The target is 8-oxo-dGTP diphosphatase from Gammaproteobacteria.

Target sequence: MISVVAAIALRDGQVMVARRAIGQRQAGLWEFPGGKVEAGESDAQALARELHEELNVAAIIGEEFARTQYDYADGSIELIGLFTELPDLEYVLSVHDQIDWLPIGHLAMVELAPADVALAQQLMQRFA

Starting nanobody, numbered sequentially rather than by an antibody scheme: QVQLVESGGGLVQAGGSLRLSCAASGSFLANEDMGWYRQAPGKQRELVAAIGYYGKTIYADSVKGRFTLSRDNAKNTVYLQMNSLKPEDTAVYYCNVESLNDYWGQGTQVTVSS

Predicted starting complex, target first:
């Protein structure tokens, strides 16, 4: 089972989601930005690295919100949501083509990557 | 283990048609991202067409209206119908399946003569 970290960035009742760009894995689907935890990294270190790589930002990584499991045809991941503080600036995107801040209850209205659905459901249950 | 076998490439005159097939072996779910990429000499591999988790299809702008992607889940096969072919469509075409890992076929050559 592979560990994957994801940013739960909350601001004024809204949460950040990012849409994967054409030519990327799961293009056109929305996700909480993040990536795989590498050997020797903590969850927080991995998320900070991924946000720097994907959004070119220095984020403050907070406590774990939740963990969910997603099963692909050829293996499973554990998706670990970490509360995240992002600076109020324009991000420089690399693997995404759009960032949006959605009211948490609106997460049910967007096409999320399948692995992110359970985490989004937990967010809606807790905060919406 | 997932293995992908492409077929249907070849030489065709401009304006002609070809149908590419990609048969997958092993575990293969209807919901996995599947598609076709191509690579022309001296160029980067580029997405041609893909069908994803919710059945959403996407196409590169250069092929919209000419190419159609379809999937036959009973046969674990995806097809790329290529119509109105142009010399600039000449490339090696690769089938791709994206699960937790990425799987690629060996590639099939498509050559469009003027």
């Amino acid at each position: 089972m592979i560990s994957v970290v994801a940013a739960i960035a909350l601001r004024d009742g809204q949460v950040m989601v990012a849409r994967r760009a054409i030519g990327q894995r799961q293009a056109g689907l929305w996700e909480f930005p993040g990536g795989k935890v590498e050997a020797g990294e903590s969850d927080a270190q991995a998320l900070a690295r991924e946000l720097h790589e994907e959004l070119n930002v220095a984020a403050i990584i907070g406590e774990e919100f939740a963990r969910t499991q997603y099963d692909y045809a050829d293996g499973s991941i554990e998706l670990i949501g970490l509360f995240t503080e992002l600076p109020d600036l324009e991000y420089v995107l690399s693997v995404h083509d759009q960032i949006d801040w959605l009211p948490i209850g609106h997460l049910a209205m967007v096409e999320l990557a399948p692995a992110d659905v359970a985490l989004a459901q937990q967010l809606m249950q807790r905060f919406a | 283990q997932v293995q992908l076998v492409e077929s249907g490439g070849g030489l065709v005159q401009a304006g002609g048609s070809l149908r590419l097939s990609c048969a997958a072996s092993g575990s293969f779910l209807a919901n996995e991202d599947m598609g076709w990429y191509r690579q022309a000499p001296g160029k980067q591999r580029e997405l041609v067409a893909a069908i994803g988790y919710y059945g959403k299809t996407i196409y590169a702008d250069s092929v919209k209206g000419r190419f159609t992607l379809s999937r036959d889940n009973a046969k674990n096969t995806v097809y790329l119908q290529m119509n109105s072919l142009k010399p600039e469509d000449t490339a090696v075409y690769y089938c791709n399946v994206e699960s937790l890992n990425d799987y690629w076929g060996q590639g099939t050559q498509v050559t469009v003569s003027s």

Every structure and binding effect described here is computed, not measured.

In the first round, do the nanobody replacements K56N and N101Y together improve or worsen predicted binding?

Result: Neither; the pair looks neutral. In CDR2, Lys56 has a salt bridge to target Glu111, whereas Asn56 only grazes target Ala27. In CDR3, Tyr101 keeps the backbone hydrogen bond to target Asp74 but loses the side-chain one, and binder Ser99 loses its bond to target Ala73. These polar links appear dispensable. The starting design remains the parent sequence, the best so far and the basis for the next round.

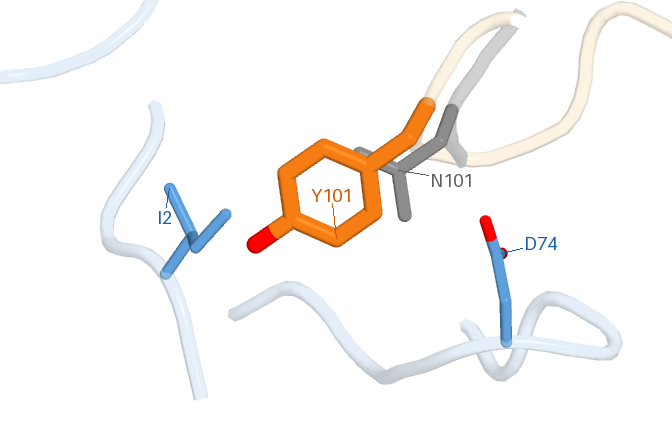
N101Y near target Ile2 and Asp74, with the old side chain gray, the new one orange and target residues blue. Dashes in these pictures mark polar contacts in a single prediction; only those that persist from model to model count as bonds in the text.

Is the N101H variant predicted to be a poorer binder than the parent sequence?

Result: No, an equivalent one, and Asn101 stays. Histidine reproduces asparagine's backbone and side-chain hydrogen bonds to target Asp74. Nearby, target Arg25 gains a salt bridge with binder Glu98 and loses its bond to the backbone of binder Ser99.

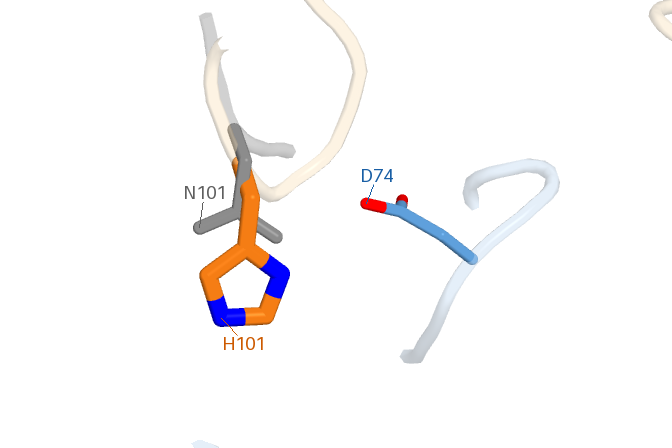
N101H beside target Asp74.

Could you say whether S99Y is a favourable change for predicted binding?

Result: No, it is strongly unfavourable and is discarded. Binder Ser99 hydrogen-bonds to target Arg25, Ala73 and Asp74. With tyrosine, the nanobody cannot be placed reliably on the target, so there are no new contacts to inspect. One plausible inference is that the ring is too bulky for this spot.

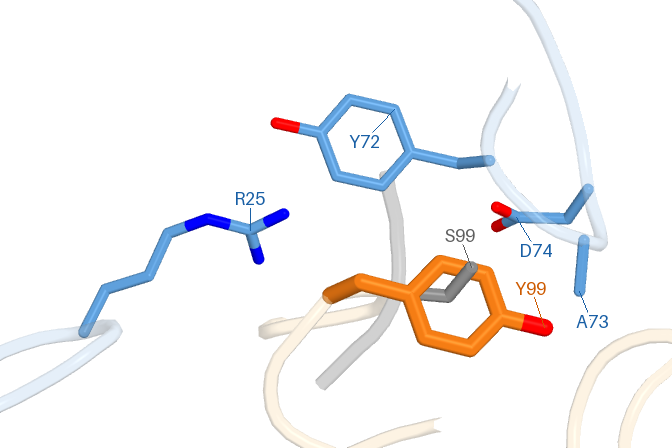
S99Y laid onto the parent's pose, with target Arg25, Tyr72, Ala73 and Asp74.

Does the variant carrying D33Y and G52S represent an improvement in modelled binding?

Result: Yes, a large one, and it becomes the parent sequence. In CDR1, Asp33 rests against target Gln26 and bonds to its backbone. Tyr33 still meets Gln26, but also reaches target Leu29 and bonds to the backbone of target Ala27. In CDR2, Ser52 brushes Leu29, where glycine has no steady contact.

The neighbours adjust too: binder Tyr53 picks up Gln26 and Leu29, binder Tyr54 leaves Leu29, and binder Glu32 loses its bond to target Ala73. Aromatic cover over this partly nonpolar patch may explain the gain, though neither replacement can be credited alone.

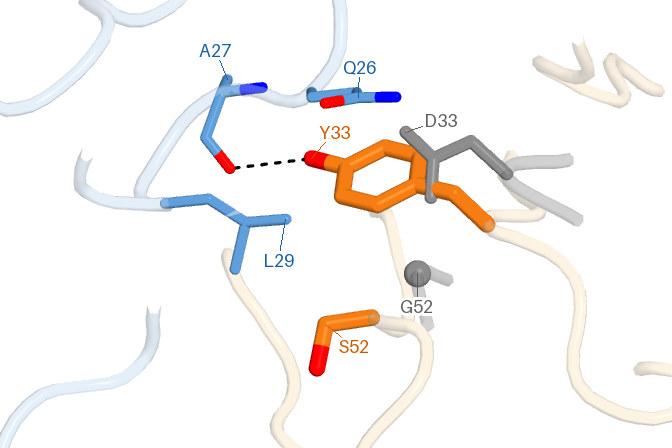
D33Y and G52S with target Gln26, Ala27 and Leu29.

On this new parent, does N101Y alone raise, lower or preserve predicted binding?

Result: It preserves it, and the parent is unchanged. Again the side-chain hydrogen bond to target Asp74 goes while the backbone bond survives. Binder Glu32 regains target Ala73, and binder Tyr53 meets target Tyr72. Position 101 seems to work mainly through its backbone.

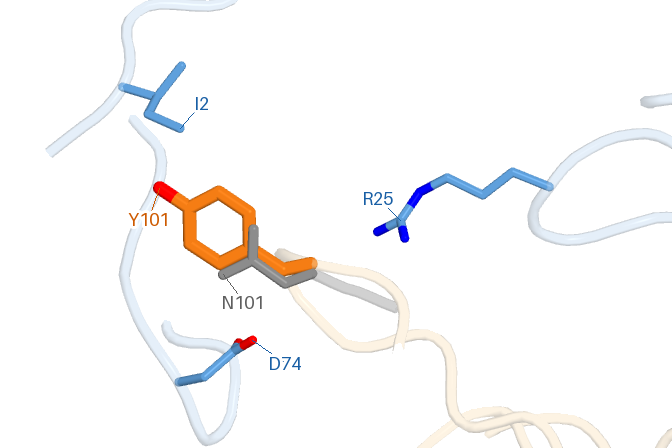
N101Y with target Ile2, Arg25 and Asp74.

Suppose we need predicted binding at least as good as that of the parent sequence. Does Y54F clear that bar?

Result: Yes, it matches the parent, without displacing it. Binder Tyr54 lies against target Glu111 and Leu112 and hydrogen-bonds to the Leu112 backbone. Phenylalanine, lacking the hydroxyl, keeps only Glu111. Binder Tyr53 leaves target Gln26 and takes over the Leu112 bond, which may compensate.

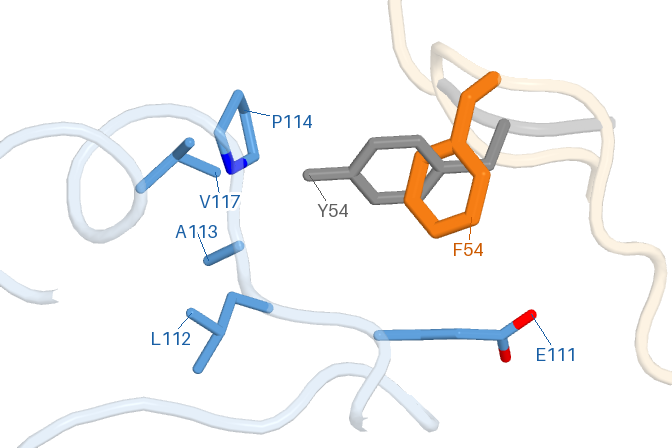
Y54F with target Glu111, Leu112, Ala113, Pro114 and Val117.

Can you tell whether S99L improves or worsens computed binding?

Result: It improves it, and Leu99 joins the parent sequence. The backbone hydrogen bond to target Arg25 remains, while serine's bonds to target Ala73 and Asp74 give way to packing against target Tyr72 and Asp74. Elsewhere, binder Tyr54 returns to target Leu29, and binder Lys56 forms a salt bridge with target Glu111. Leucine probably offers the target's aromatic ring a nonpolar partner without the rigid bulk of the tyrosine tried earlier.

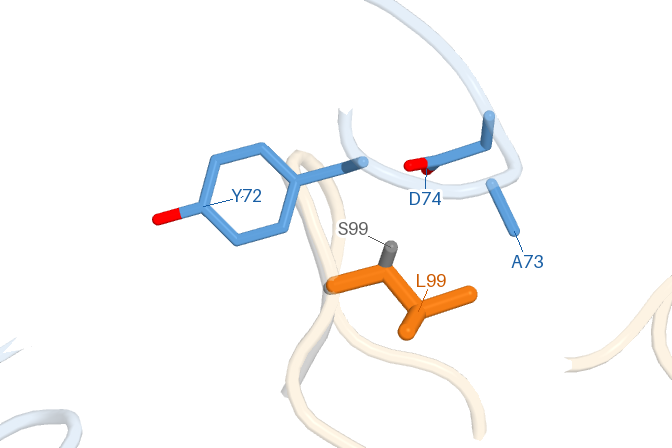
S99L with target Tyr72, Ala73 and Asp74.

Is the variant with L99P and N101G expected to bind more poorly than the parent sequence?

Result: Yes, far more poorly, and both replacements are dropped. No trustworthy model of the complex emerges. In the parent, the backbones of Leu99 and Asn101 bond to target Arg25 and Asp74, respectively. Proline restricts the backbone and lacks an amide hydrogen, while glycine adds flexibility. Either could upset CDR3, and this round cannot separate them.

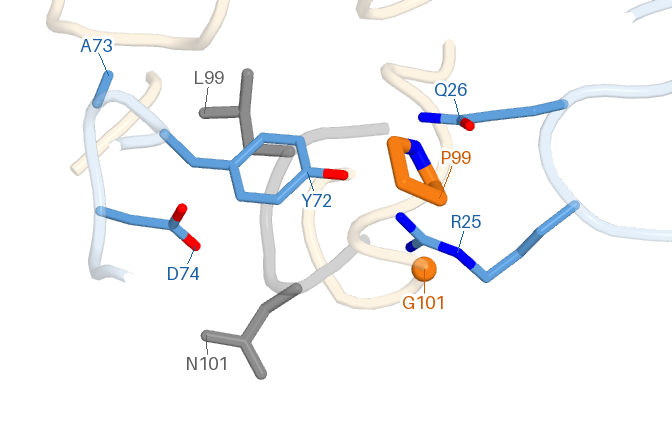
L99P and N101G laid onto the parent's pose, with target Arg25, Gln26, Tyr72, Ala73 and Asp74.

Would you call Y103R a favourable change for modelled binding?

Result: No, it is very unfavourable, so Tyr103 stays. This CDR3 tyrosine both leans on target Asp74 and hydrogen-bonds to it. Arginine might seem a natural partner for aspartate, yet the variant has no dependable bound arrangement. The ring's shape may matter more here than an opposite charge.

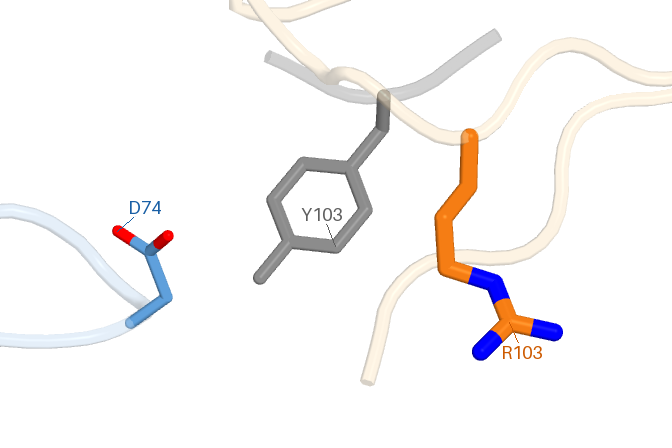
Y103R laid onto the parent's pose beside target Asp74.

Does Y54I represent an improvement in predicted binding?

Result: No, it is neither better nor worse, and Tyr54 is retained. Isoleucine touches target Glu111 but gives up tyrosine's contacts with target Leu29 and Leu112. Binder Tyr53 again supplies the bond to the Leu112 backbone, while Glu111 trades its salt bridge with binder Lys56 for a hydrogen bond with binder Ser52. CDR2 appears able to redistribute its contacts.

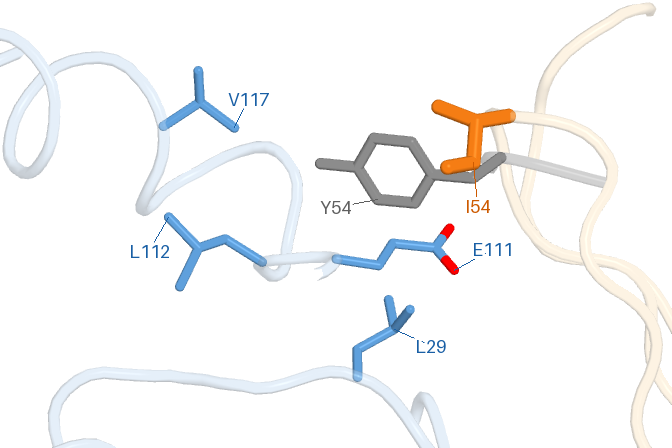
Y54I with target Leu29, Glu111, Leu112 and Val117.

Does D102W raise, lower or preserve computed binding?

Result: It preserves it, and the parent keeps Asp102. The aspartate's salt bridge with target Arg25 is exchanged for tryptophan lying against that same arginine. Arg25 also gains a bond to the backbone of binder Leu100 and loses its packing with binder Glu98. Arginine pairs well with both carboxylates and aromatic rings, so one interaction may stand in for the other.

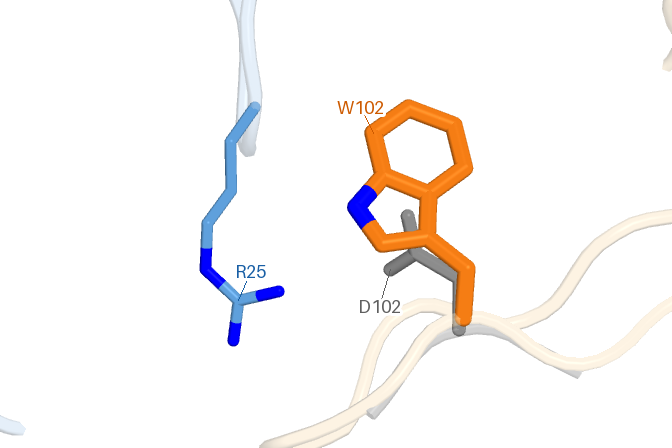
D102W beside target Arg25.

We want a binder predicted to be no weaker than the parent sequence. Does L100R meet that standard?

Result: No, it falls far short and is set aside. Binder Leu100 nestles against target Ile2, Tyr72 and Gly75, with its backbone bonded to target Asp74. The arginine variant's position on the target is too uncertain to read. A likely reason is the cost of bringing a charge out of water into a largely nonpolar site.

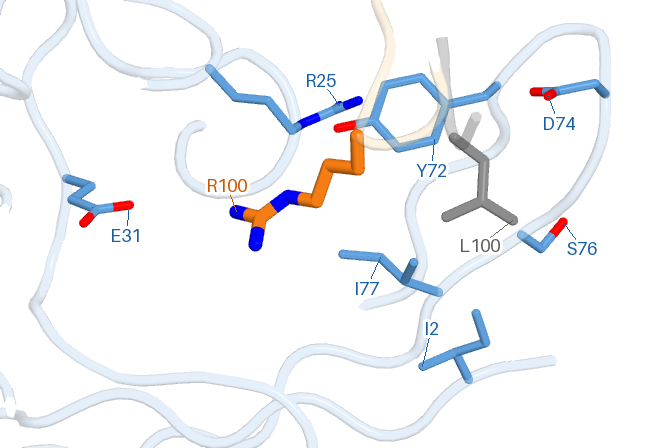
L100R laid onto the parent's pose, with target residues including Ile2, Tyr72, Asp74 and Ile77.

Does K56S improve or worsen predicted binding?

Result: It improves it, and Ser56 enters the parent sequence. Lysine's packing and salt bridge with target Glu111 become a hydrogen bond from serine, and binder Tyr33 settles against target Ala27. The contacts alone do not explain the gain. Perhaps serine holds Glu111 without the cost of immobilising a long side chain, whereas the asparagine in the earlier neutral pair does not engage it.

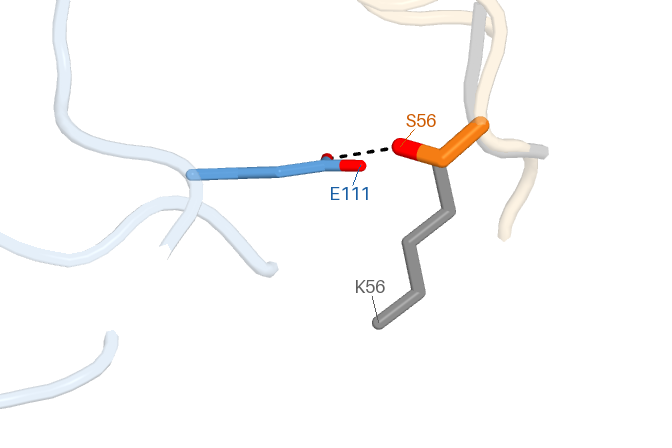
K56S beside target Glu111.

Is the variant with Y54H and L99W a poorer predicted binder than the parent sequence?

Result: Yes, much poorer, and neither replacement is kept. The parent's Tyr54 contacts target Leu29, Glu111 and Leu112, and its Leu99 fits against target Tyr72 and Asp74; the variant yields no convincing complex for comparison. Crowding by tryptophan would echo S99Y, but the more polar histidine at position 54 could also contribute.

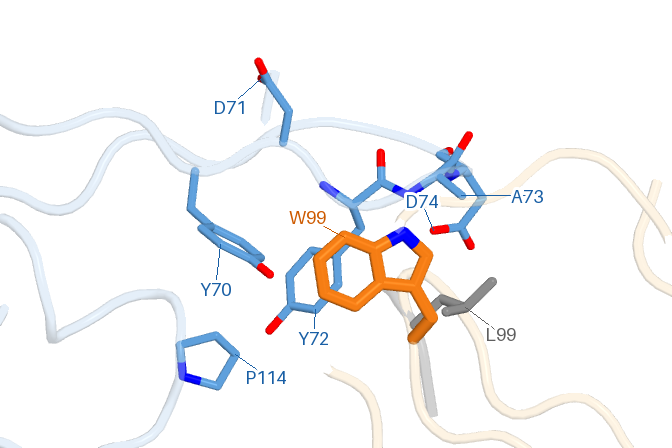
L99W laid onto the parent's pose, with target Tyr70 through Asp74 and Pro114.

Does L100F represent an improvement in modelled binding?

Result: No, it comes out about level, and Leu100 stays. Phenylalanine keeps leucine's contacts with target Ile2, Tyr72 and Gly75 and the backbone bond to target Asp74. It extends the packing to target Asp74, Ser76 and Ile77, while binder Tyr33 eases off target Ala27. The site seems to accept a larger nonpolar group, but touching more of the target brings no predicted advantage.

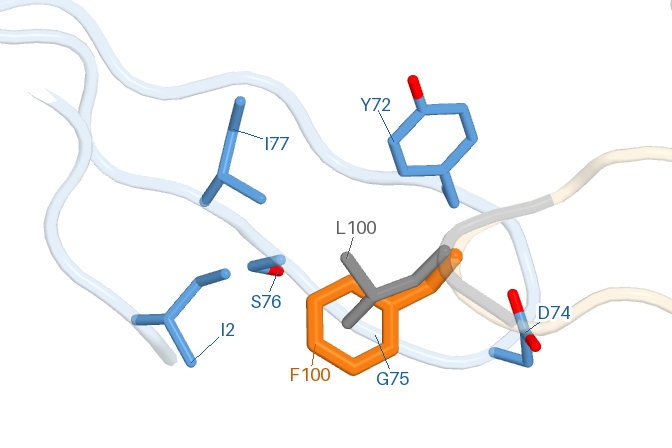
L100F with target Ile2, Tyr72, Asp74, Gly75, Ser76 and Ile77.

The best design overall carries D33Y, G52S, K56S and S99L. It is predicted to bind far better than the starting nanobody, and its interface is modelled with confidence.

Final sequence: QVQLVESGGGLVQAGGSLRLSCAASGSFLANEYMGWYRQAPGKQRELVAAISYYGSTIYADSVKGRFTLSRDNAKNTVYLQMNSLKPEDTAVYYCNVELLNDYWGQGTQVTVSS

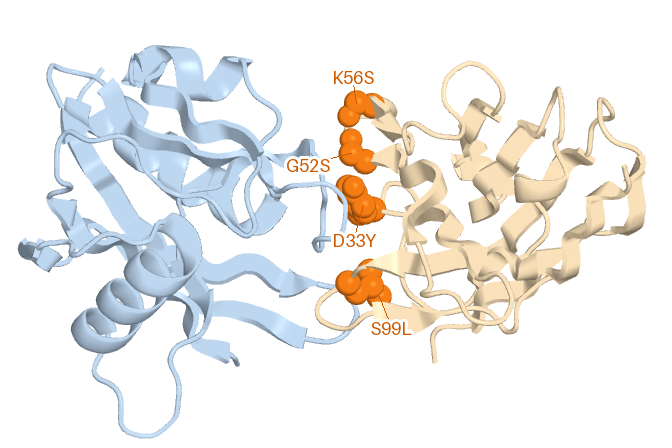
The whole final complex, with the target pale blue, the binder pale orange and side chains that differ from the start as orange spheres.

So what does this target want from a binder? In CDR3, the predictions favour backbone hydrogen bonds from positions 99 to 101 to target Arg25 and Asp74, supported by nonpolar packing around target Tyr72. That means leucine at 99 and leucine or phenylalanine at 100, with tyrosine at 103 against Asp74. Position 101 accepts asparagine, histidine or tyrosine, and 102 can meet Arg25 with aspartate or tryptophan.

In CDR1 and CDR2, the predictions favour binder Tyr33 together with Ser52 near target Gln26, Ala27 and Leu29, and a small hydrogen-bonding serine at 56 facing target Glu111. Binder position 54 tolerates tyrosine, phenylalanine or isoleucine.

They argue against tyrosine at 99, and probably other large rings there, and against arginine at 100 or 103. The pairs L99P with N101G and Y54H with L99W are also best avoided, although the share of each replacement remains unresolved.